Interviewer: The target is the PABS domain of polyamine aminopropyltransferase 2 from Streptomyces coelicolor: ALLATATVLADDFERAARHAVYGQDVRVAVRTGVQEVVLTGDADGRPLDLFLDGRLRVRGSDERSYHEALVHPAMGGPHARVLILGGGDGLAAREVLRHPGVRRVDVLEADPGLARLARHDPGLSTLNEHAYGDARVRVLSGDAFHRLRATPSATYDVVISDLPDPGVTASTKLYSQEFYGLLRRVLAPDGRLAVHAGPVDARPRAFWTVDATLRAAGLPAVAYRVGARDTGPGPGSVPGPRRAAA

The starting minibinder is: MTLKERVKQLKEEIEWFKKNGYTNLGEDLEVWVLPAGMTPEEAMKKYPPDTEYFYVAKFPTEDDL

Modelled complex:
Amino acid sequence: ALLATATVLADDFERAARHAVYGQDVRVAVRTGVQEVVLTGDADGRPLDLFLDGRLRVRGSDERSYHEALVHPAMGGPHARVLILGGGDGLAAREVLRHPGVRRVDVLEADPGLARLARHDPGLSTLNEHAYGDARVRVLSGDAFHRLRATPSATYDVVISDLPDPGVTASTKLYSQEFYGLLRRVLAPDGRLAVHAGPVDARPRAFWTVDATLRAAGLPAVAYRVGARDTGPGPGSVPGPRRAAA
Amino acid sequence: MTLKERVKQLKEEIEWFKKNGYTNLGEDLEVWVLPAGMTPEEAMKKYPPDTEYFYVAKFPTEDDL
Repeated sequence: ALLATATVLADDFERAARHAVYGQDVRVAVRTGVQEVVLTGDADGRPLDLFLDGRLRVRGSDERSYHEALVHPAMGGPHARVLILGGGDGLAAREVLRHPGVRRVDVLEADPGLARLARHDPGLSTLNEHAYGDARVRVLSGDAFHRLRATPSATYDVVISDLPDPGVTASTKLYSQEFYGLLRRVLAPDGRLAVHAGPVDARPRAFWTVDATLRAAGLPAVAYRVGARDTGPGPGSVPGPRRAAA
Repeated sequence: MTLKERVKQLKEEIEWFKKNGYTNLGEDLEVWVLPAGMTPEEAMKKYPPDTEYFYVAKFPTEDDL
């Protein structure tokens, strides 16, 4: 009786805490073996926000410019075989699949529960344009270092790194010189690697070391940003699209 | 290939995508390639703090060496 009562009260408290964070429009709350995944909004494609462990990951109303900026510049050369690191929500894959020459998309996502949700949830699958229903898309899970060490050289034409920002979580290892060395090995000649490196906040130098790390791994890079047309760099710029780390 | 040449190539590839209808980056968004050697301090003074930054790296070929 006391244990059952305490369990019910804990559940009520947890619901109240989620309400305080997400509001009354929480539609899905699932604990995977990796994290808590929350979707707000509805299944009809109205604005959908995706939260991972209470942090906003995707704002459905303005995510497209981020994913277009991440994916399309890397797709200008050969792109038959694409690897996406992270991106379990399917949004990077959505952009990759816009290219008719794509033959295979491997999504290496640490949380298979997120990928399953992205495949089956009506709201999220609509947002990703049913990317996981495409026969060319395959989800891989497991440790990224182990998977890439086992991957033959020159397997991919393009690698898209759609990982959380460096220095926040276990993903820090996936921004290391050692990891980029594995990526270099699995890239085919003329292959391209895209890496999201910011926004920059209180620790801008941590994000800008990505260039130095890529260079040290033999992958010299071009830095770019995306902004609104005609607003260019300058004081009082209109805020760009808002995104949580992907 | 020099960094200047890589920058030009990247812009041409983005324009190719816009021309072929694979992206809507050209409607309200523009890609800005950063000057070579720009420091984080310079970028923070010039751009809003929520500016998204990306890197594209290419596997070196004989022309890149």

Designer: All structures and outcomes here are computed predictions, not measurements.

Interviewer: Binder Leu34 lies against target residues 223 to 225, and binder Tyr55 against the target's Val210, Asp211 and Leu214. Is the Leu34Ile, Tyr55Val variant a weaker or stronger partner?

Designer: Neither, by prediction, so the start remains the running best. Ile34 keeps the same neighbours, while Val55 loses some and gains target Phe207. Both retain their backbone hydrogen bonds, which may explain the tolerance.

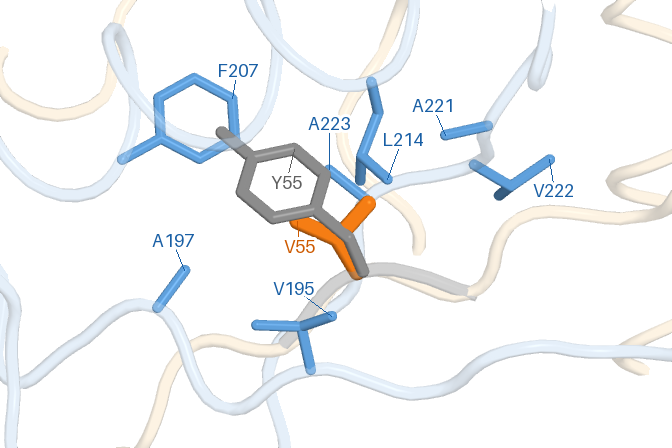
Tyr55Val, old side chain gray and new orange, with target Val195, Phe207 and Leu214 in blue. Each close-up shows one of several predicted models, with close polar atoms joined by dashes; the text counts only contacts that most of the models share.

Interviewer: Binder Phe17 touches target His72, Met75 and His99. Does Phe17Leu, with Tyr55Phe, reduce the binder's hold?

Designer: No, the predicted hold is unaffected, and neither edit is kept. Leu17 loses target Met75, while Phe55 keeps tyrosine's contacts and adds target Phe207. The hydroxyl seems dispensable.

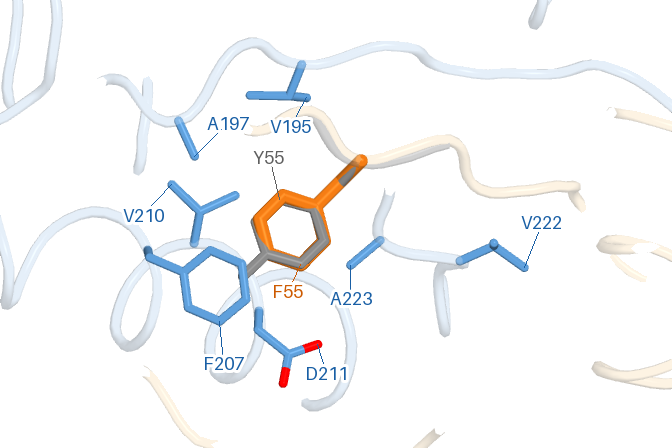
Tyr55Phe with target Phe207, Val210 and Asp211.

Interviewer: Lys18, on the binder's first helix, has no steady target contact. Is binding worse or better with Lys18Trp?

Designer: Far better, as modelled, making this the running best. Trp18 meets target Glu68, Ala69 and Pro73. Its broad, rigid ring probably buries helical surface that the flexible, charged lysine leaves uncovered.

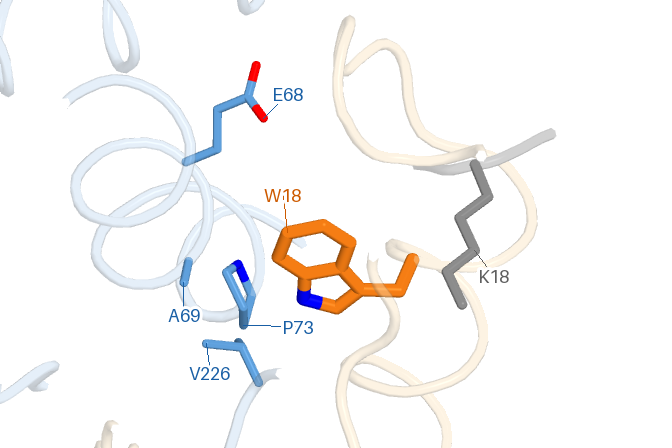
Lys18Trp, the old binder overlaid on the new pose, with target Glu68, Ala69 and Pro73.

Interviewer: Binder Glu52 hydrogen-bonds to target His196, and binder Phe59 touches target Leu183, Arg184, Leu187 and Leu219. Do Glu52Ile and Phe59Met leave the target bound more firmly than the running best does?

Designer: No, about as firmly in the prediction, so the variant is set aside. Ile52 trades its hydrogen bonds for contacts including target Tyr66, and Met59 stays beside target Arg184 and Leu187. Gains and losses may cancel.

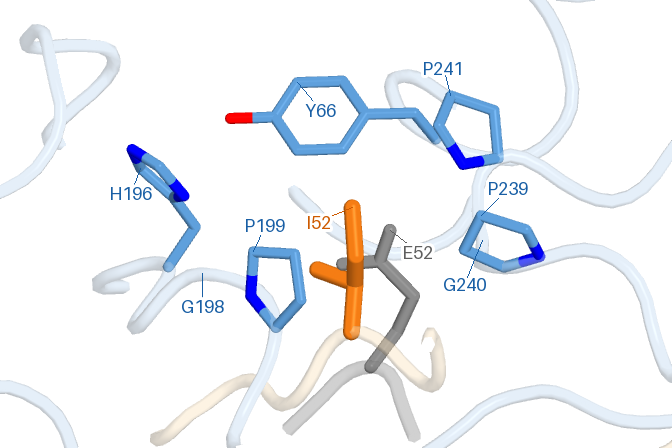
Glu52Ile with target Tyr66, His196 and Pro199.

Interviewer: Binder Thr23 currently lacks a steady partner. What is your verdict on Thr23Leu together with Glu52Ile and Phe59Met: help, hindrance or neither?

Designer: A large predicted help, and all three enter the running best. Leu23 rests on target Glu68 and His72, Ile52 makes only a backbone bond, and Met59 sits as in the previous variant. Since that pair alone is neutral, leucine likely supplies the gain, perhaps by covering more of the target helix.

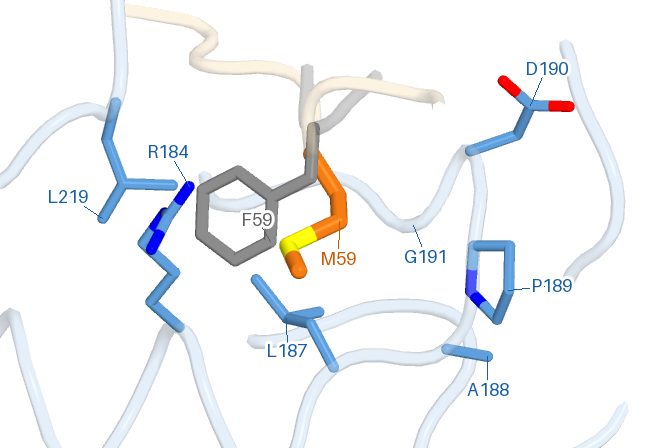
Phe59Met with target Arg184, Leu187 and Gly191.

Interviewer: Binder Tyr53 touches target Val200, Phe207 and Arg225, and binder Val56 touches target Pro73, Arg192 and Tyr224. Is the Tyr53Leu, Val56Ile variant a weaker or stronger partner?

Designer: Weaker, the prediction suggests, so it is dropped. Ile56 adds target Ala194, while Leu53 exchanges target Phe207 and Arg225 for Trp208. Either the missing ring or crowding at 56 could be responsible.

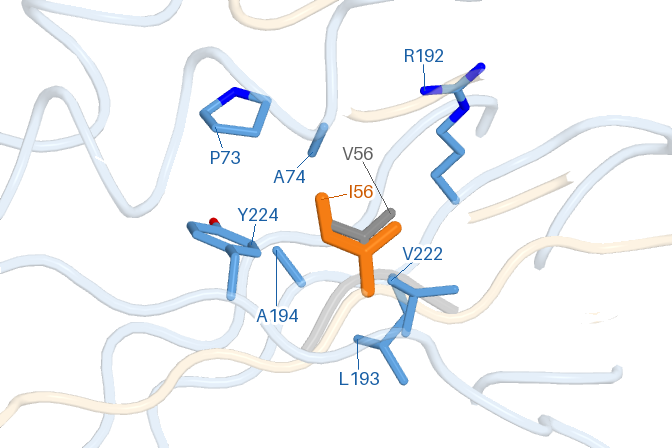
Val56Ile with target Pro73, Ala194 and Tyr224.

Interviewer: Binder Lys46 meets target Gly234 and Pro235, and binder Phe54 sits among target Tyr66, Ala69, Leu70, His196 and Tyr224. Do Lys46Ile and Phe54Ile reduce the hold?

Designer: Yes, the modelled hold is greatly reduced, and both are discarded. Ile46 only grazes target Thr231, and Ile54 loses target Tyr66 and His196. Isoleucine may underfill that aromatic pocket, though either edit could contribute.

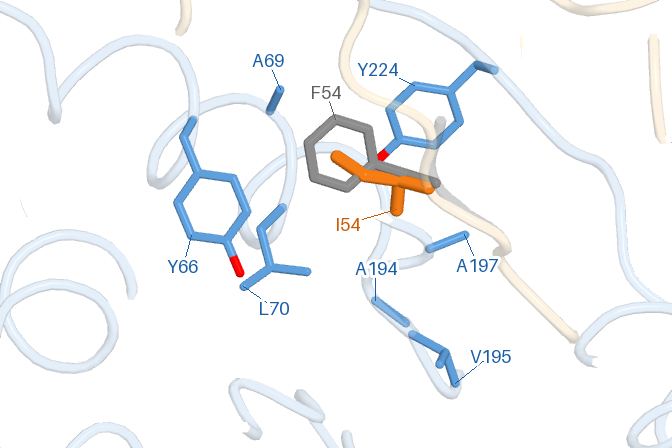
Phe54Ile with target Tyr66, Leu70 and Tyr224.

Interviewer: Binder Leu29 touches target Val226 and Gly227, and binder Lys58 forms a salt bridge with target Asp190. Is binding worse or better with Leu29Asp and Lys58Asn?

Designer: Worse, as computed, so neither stays. The pose shifts, and both new residues make hydrogen bonds, but the leucine contacts and salt bridge disappear. Putting a charge where leucine covers a nonpolar patch is one plausible cost.

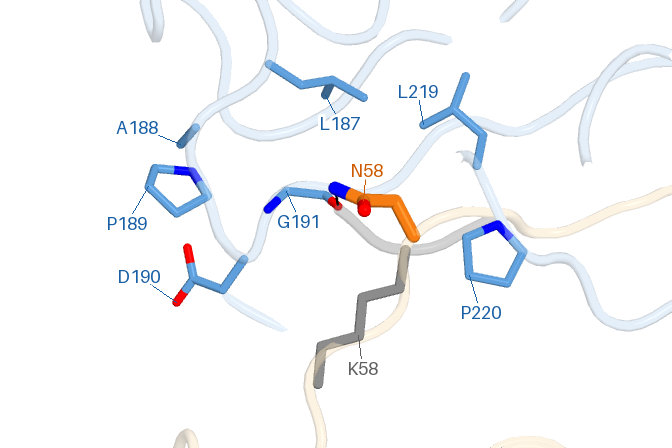
Lys58Asn with target Asp190, Gly191 and Pro220.

Interviewer: Binder Glu27 just brushes target Arg229. Does Glu27Lys leave the target bound more firmly?

Designer: No, about as firmly by prediction, and the running best stands. Lys27 forms a backbone hydrogen bond with that arginine. Side-chain charge seems to matter little here.

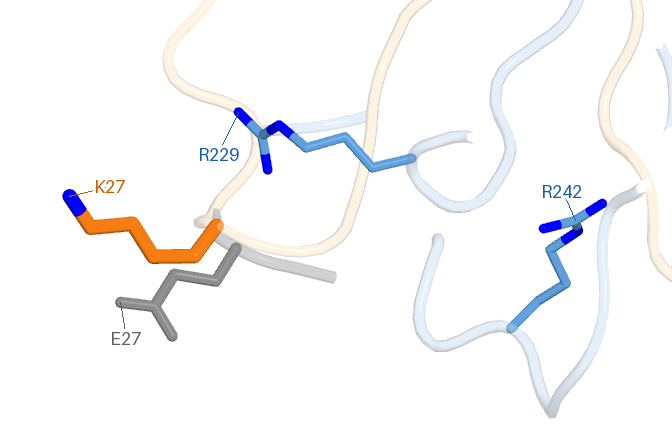
Glu27Lys with target Arg229 and Arg242.

Interviewer: Binder Asp28 pairs backbones with target Arg229, and binder Met44 nestles among target Val200, Pro204, Phe207 and Trp208. Are Asp28Phe and Met44Tyr a help, a hindrance or neither?

Designer: A large predicted hindrance, so both are dropped. Phe28 spreads along the target's Arg229 loop without the backbone bond, and Tyr44 touches only target Asp201. Losing that bond, methionine's hydrophobic contacts, or both could explain it.

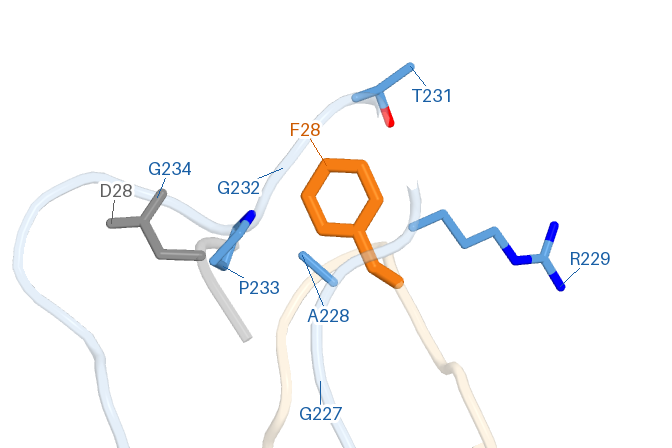
Asp28Phe, the old binder overlaid on the new pose, with target Arg229, Thr231 and Pro233.

Interviewer: Binder Tyr22 touches target His72, Arg98 and His99, and binder Glu30 makes a salt bridge with target Arg229. Is the Tyr22Trp, Glu30Gln variant a weaker or stronger partner?

Designer: Far weaker, as modelled, and it is not kept. The binder repositions, Trp22 lands on target Gly240, Arg242 and Arg243, and neutral Gln30 loses the salt bridge. The bigger ring may not suit tyrosine's site, but the lost charge could matter too.

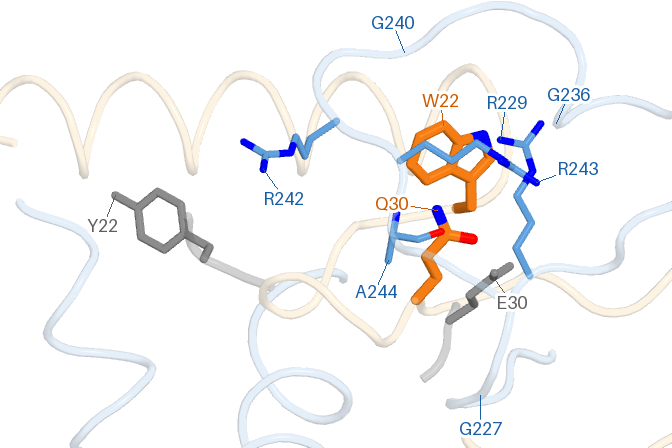
Glu30Gln and Tyr22Trp with target Arg229, Arg242 and Arg243.

Interviewer: Binder Glu15 scarcely reaches target Pro241. Does Glu15Trp reduce the hold?

Designer: Yes, the predicted hold falls sharply, so glutamate stays. Trp15 contacts target Gly240 and Pro241, while binder Leu10 and Pro40 lose target Pro73 and Phe207, respectively. These changes don't clearly explain so large a drop.

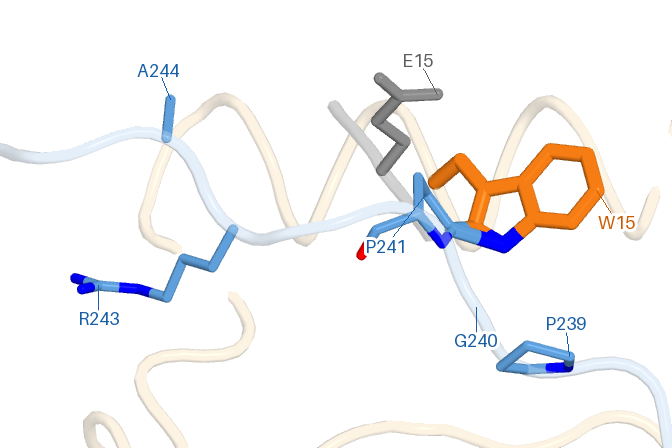
Glu15Trp with target Gly240 and Pro241.

Interviewer: Val31, on the binder's first strand, rests against target Tyr224. Is binding worse or better with Val31Trp?

Designer: Far worse, as computed, so valine stays. Trp31 touches target Val226 and Pro241 instead, and binder Leu29 loses its contact with that valine. The ring is probably too bulky for the original space.

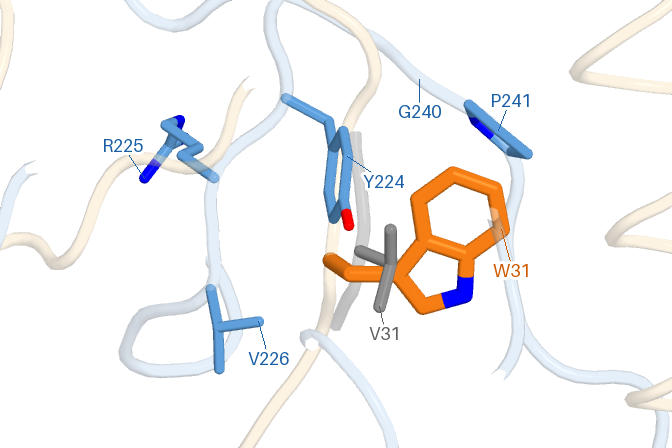
Val31Trp with target Tyr224, Val226 and Pro241.

Interviewer: Binder Arg6 hydrogen-bonds to target Pro220, while binder Tyr22 and Tyr53 lie by target Arg98 and Val200, respectively. Do Arg6Met, Tyr22Met and Tyr53Ala leave the target bound more firmly?

Designer: No, probably less firmly in the prediction, and none is kept. Met6 touches target Val222, the hydrogen bonds to target Pro220 and Arg98 vanish, and Ala53 loses target Val200. Any of these losses might contribute.

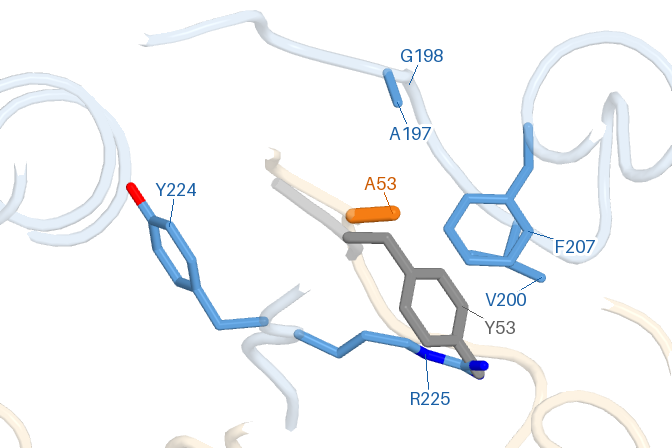
Tyr53Ala with target Val200, Phe207 and Arg225.

Interviewer: Binder Pro49 pairs backbones with target Asp201. Binder Lys58 bridges to target Asp190 but sits near the target's positive Arg192. Are Pro49Val and Lys58Tyr a help, a hindrance or neither?

Designer: A slight predicted help, giving a new running best. Val49 adds contact with target Asp201, while Tyr58 lies on target Arg192 and Val222 and pairs backbones with Pro220. Relief of charge repulsion may help offset the lost salt bridge.

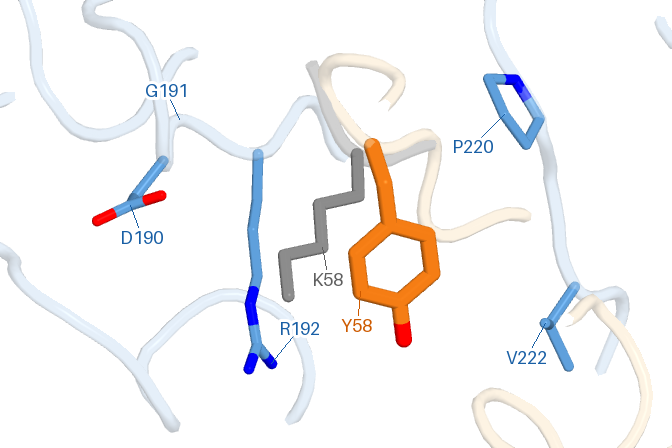
Lys58Tyr with target Asp190, Arg192 and Val222.

Interviewer: Binder Leu3 skims target Ala221 and Val222, and binder Val49 now touches target Asp201. Is the Leu3Gln, Val49Pro variant a weaker or stronger partner?

Designer: Stronger, the prediction suggests, and it becomes the running best. Gln3 hydrogen-bonds to the backbone of target Ala221, and the restored Pro49 keeps the backbone link to target Asp201. The new bond or a stiffer loop could account for it.

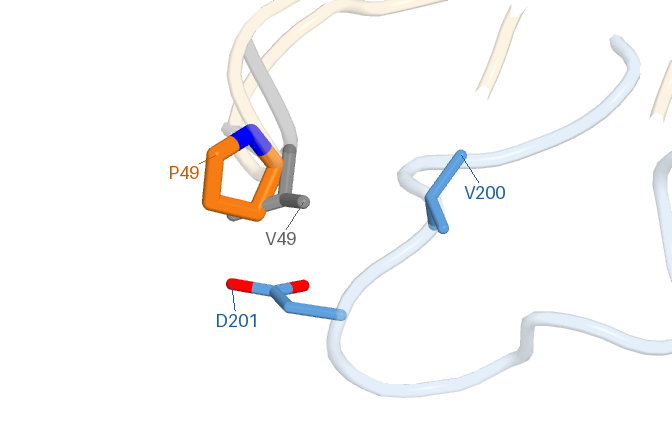
Val49Pro with target Val200 and Asp201.

Interviewer: Binder Gly26 hardly contacts target Arg229, while binder Trp32 covers target Arg225, Gly227, Arg229 and the loop beyond. Do Gly26Pro and Trp32Gly reduce the hold?

Designer: No, the predicted hold becomes firmer, and both are kept. Pro26 only grazes target Ser65 and Arg242, and Gly32 retains just the backbone bond to target Arg225, which now forms a salt bridge with binder Glu30. Removing the ring may make room for that bridge, or proline may steady its loop.

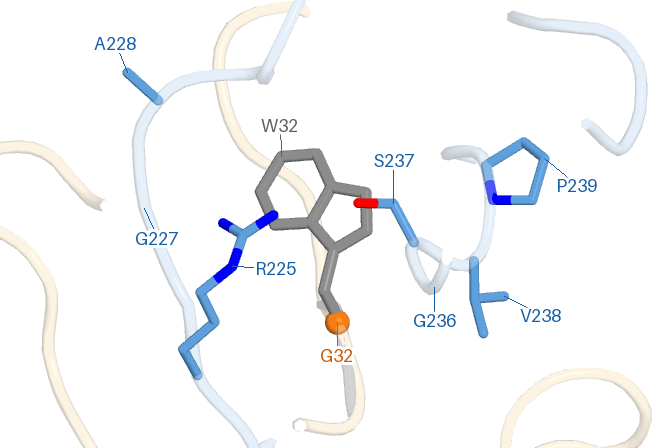
Trp32Gly with target Arg225, Gly227 and Ser237.

Interviewer: Which design ranks best overall?

Designer: That last variant, predicted to bind far better than the start, with a confidently modelled interface. It carries Leu3Gln, Lys18Trp, Thr23Leu, Gly26Pro, Trp32Gly, Glu52Ile, Lys58Tyr and Phe59Met: MTQKERVKQLKEEIEWFWKNGYLNLPEDLEVGVLPAGMTPEEAMKKYPPDTIYFYVAYMPTEDDL

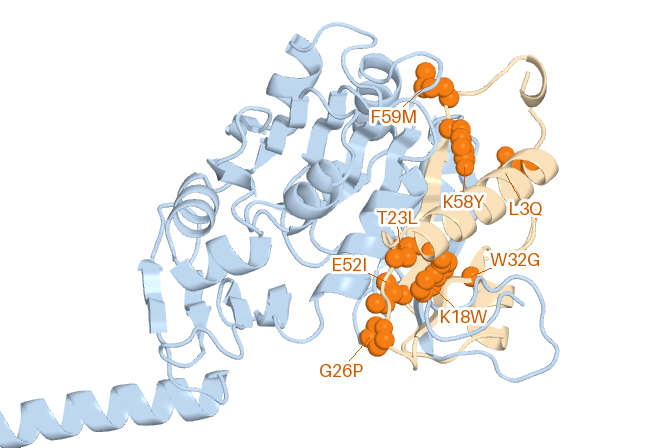
The final complex, target pale blue and binder pale orange, with side chains that differ from the start as orange spheres.

Interviewer: What does this target want from a binder?

Designer: The predictions most clearly favor hydrophobic bulk at binder positions 18 and 23: tryptophan and leucine. Leu23 stays by target Glu68, although Trp18 ends up against target residues 238 to 241, so its exact seat is uncertain.

They also favor two binder strands bonded to the target's backbone, with a compact Val31 and probably aromatic rings at 53 and 54. Combined edits suggest keeping the binder's nonpolar Leu29 and Met44, along with Tyr22, Asp28 and an acidic Glu30 near the target's arginines. Gln3, Pro26, Gly32 and Tyr58 likewise have support only in combination, while positions 27, 52, 55 and 59 tolerate the replacements tried.

The predictions disfavor tryptophan at 15 or 31 and, less certainly, larger rings at 22, 28 or 44 and a negative charge at 29. Added bulk seems to pay where it covers free target surface without displacing the contacts that carry the interface.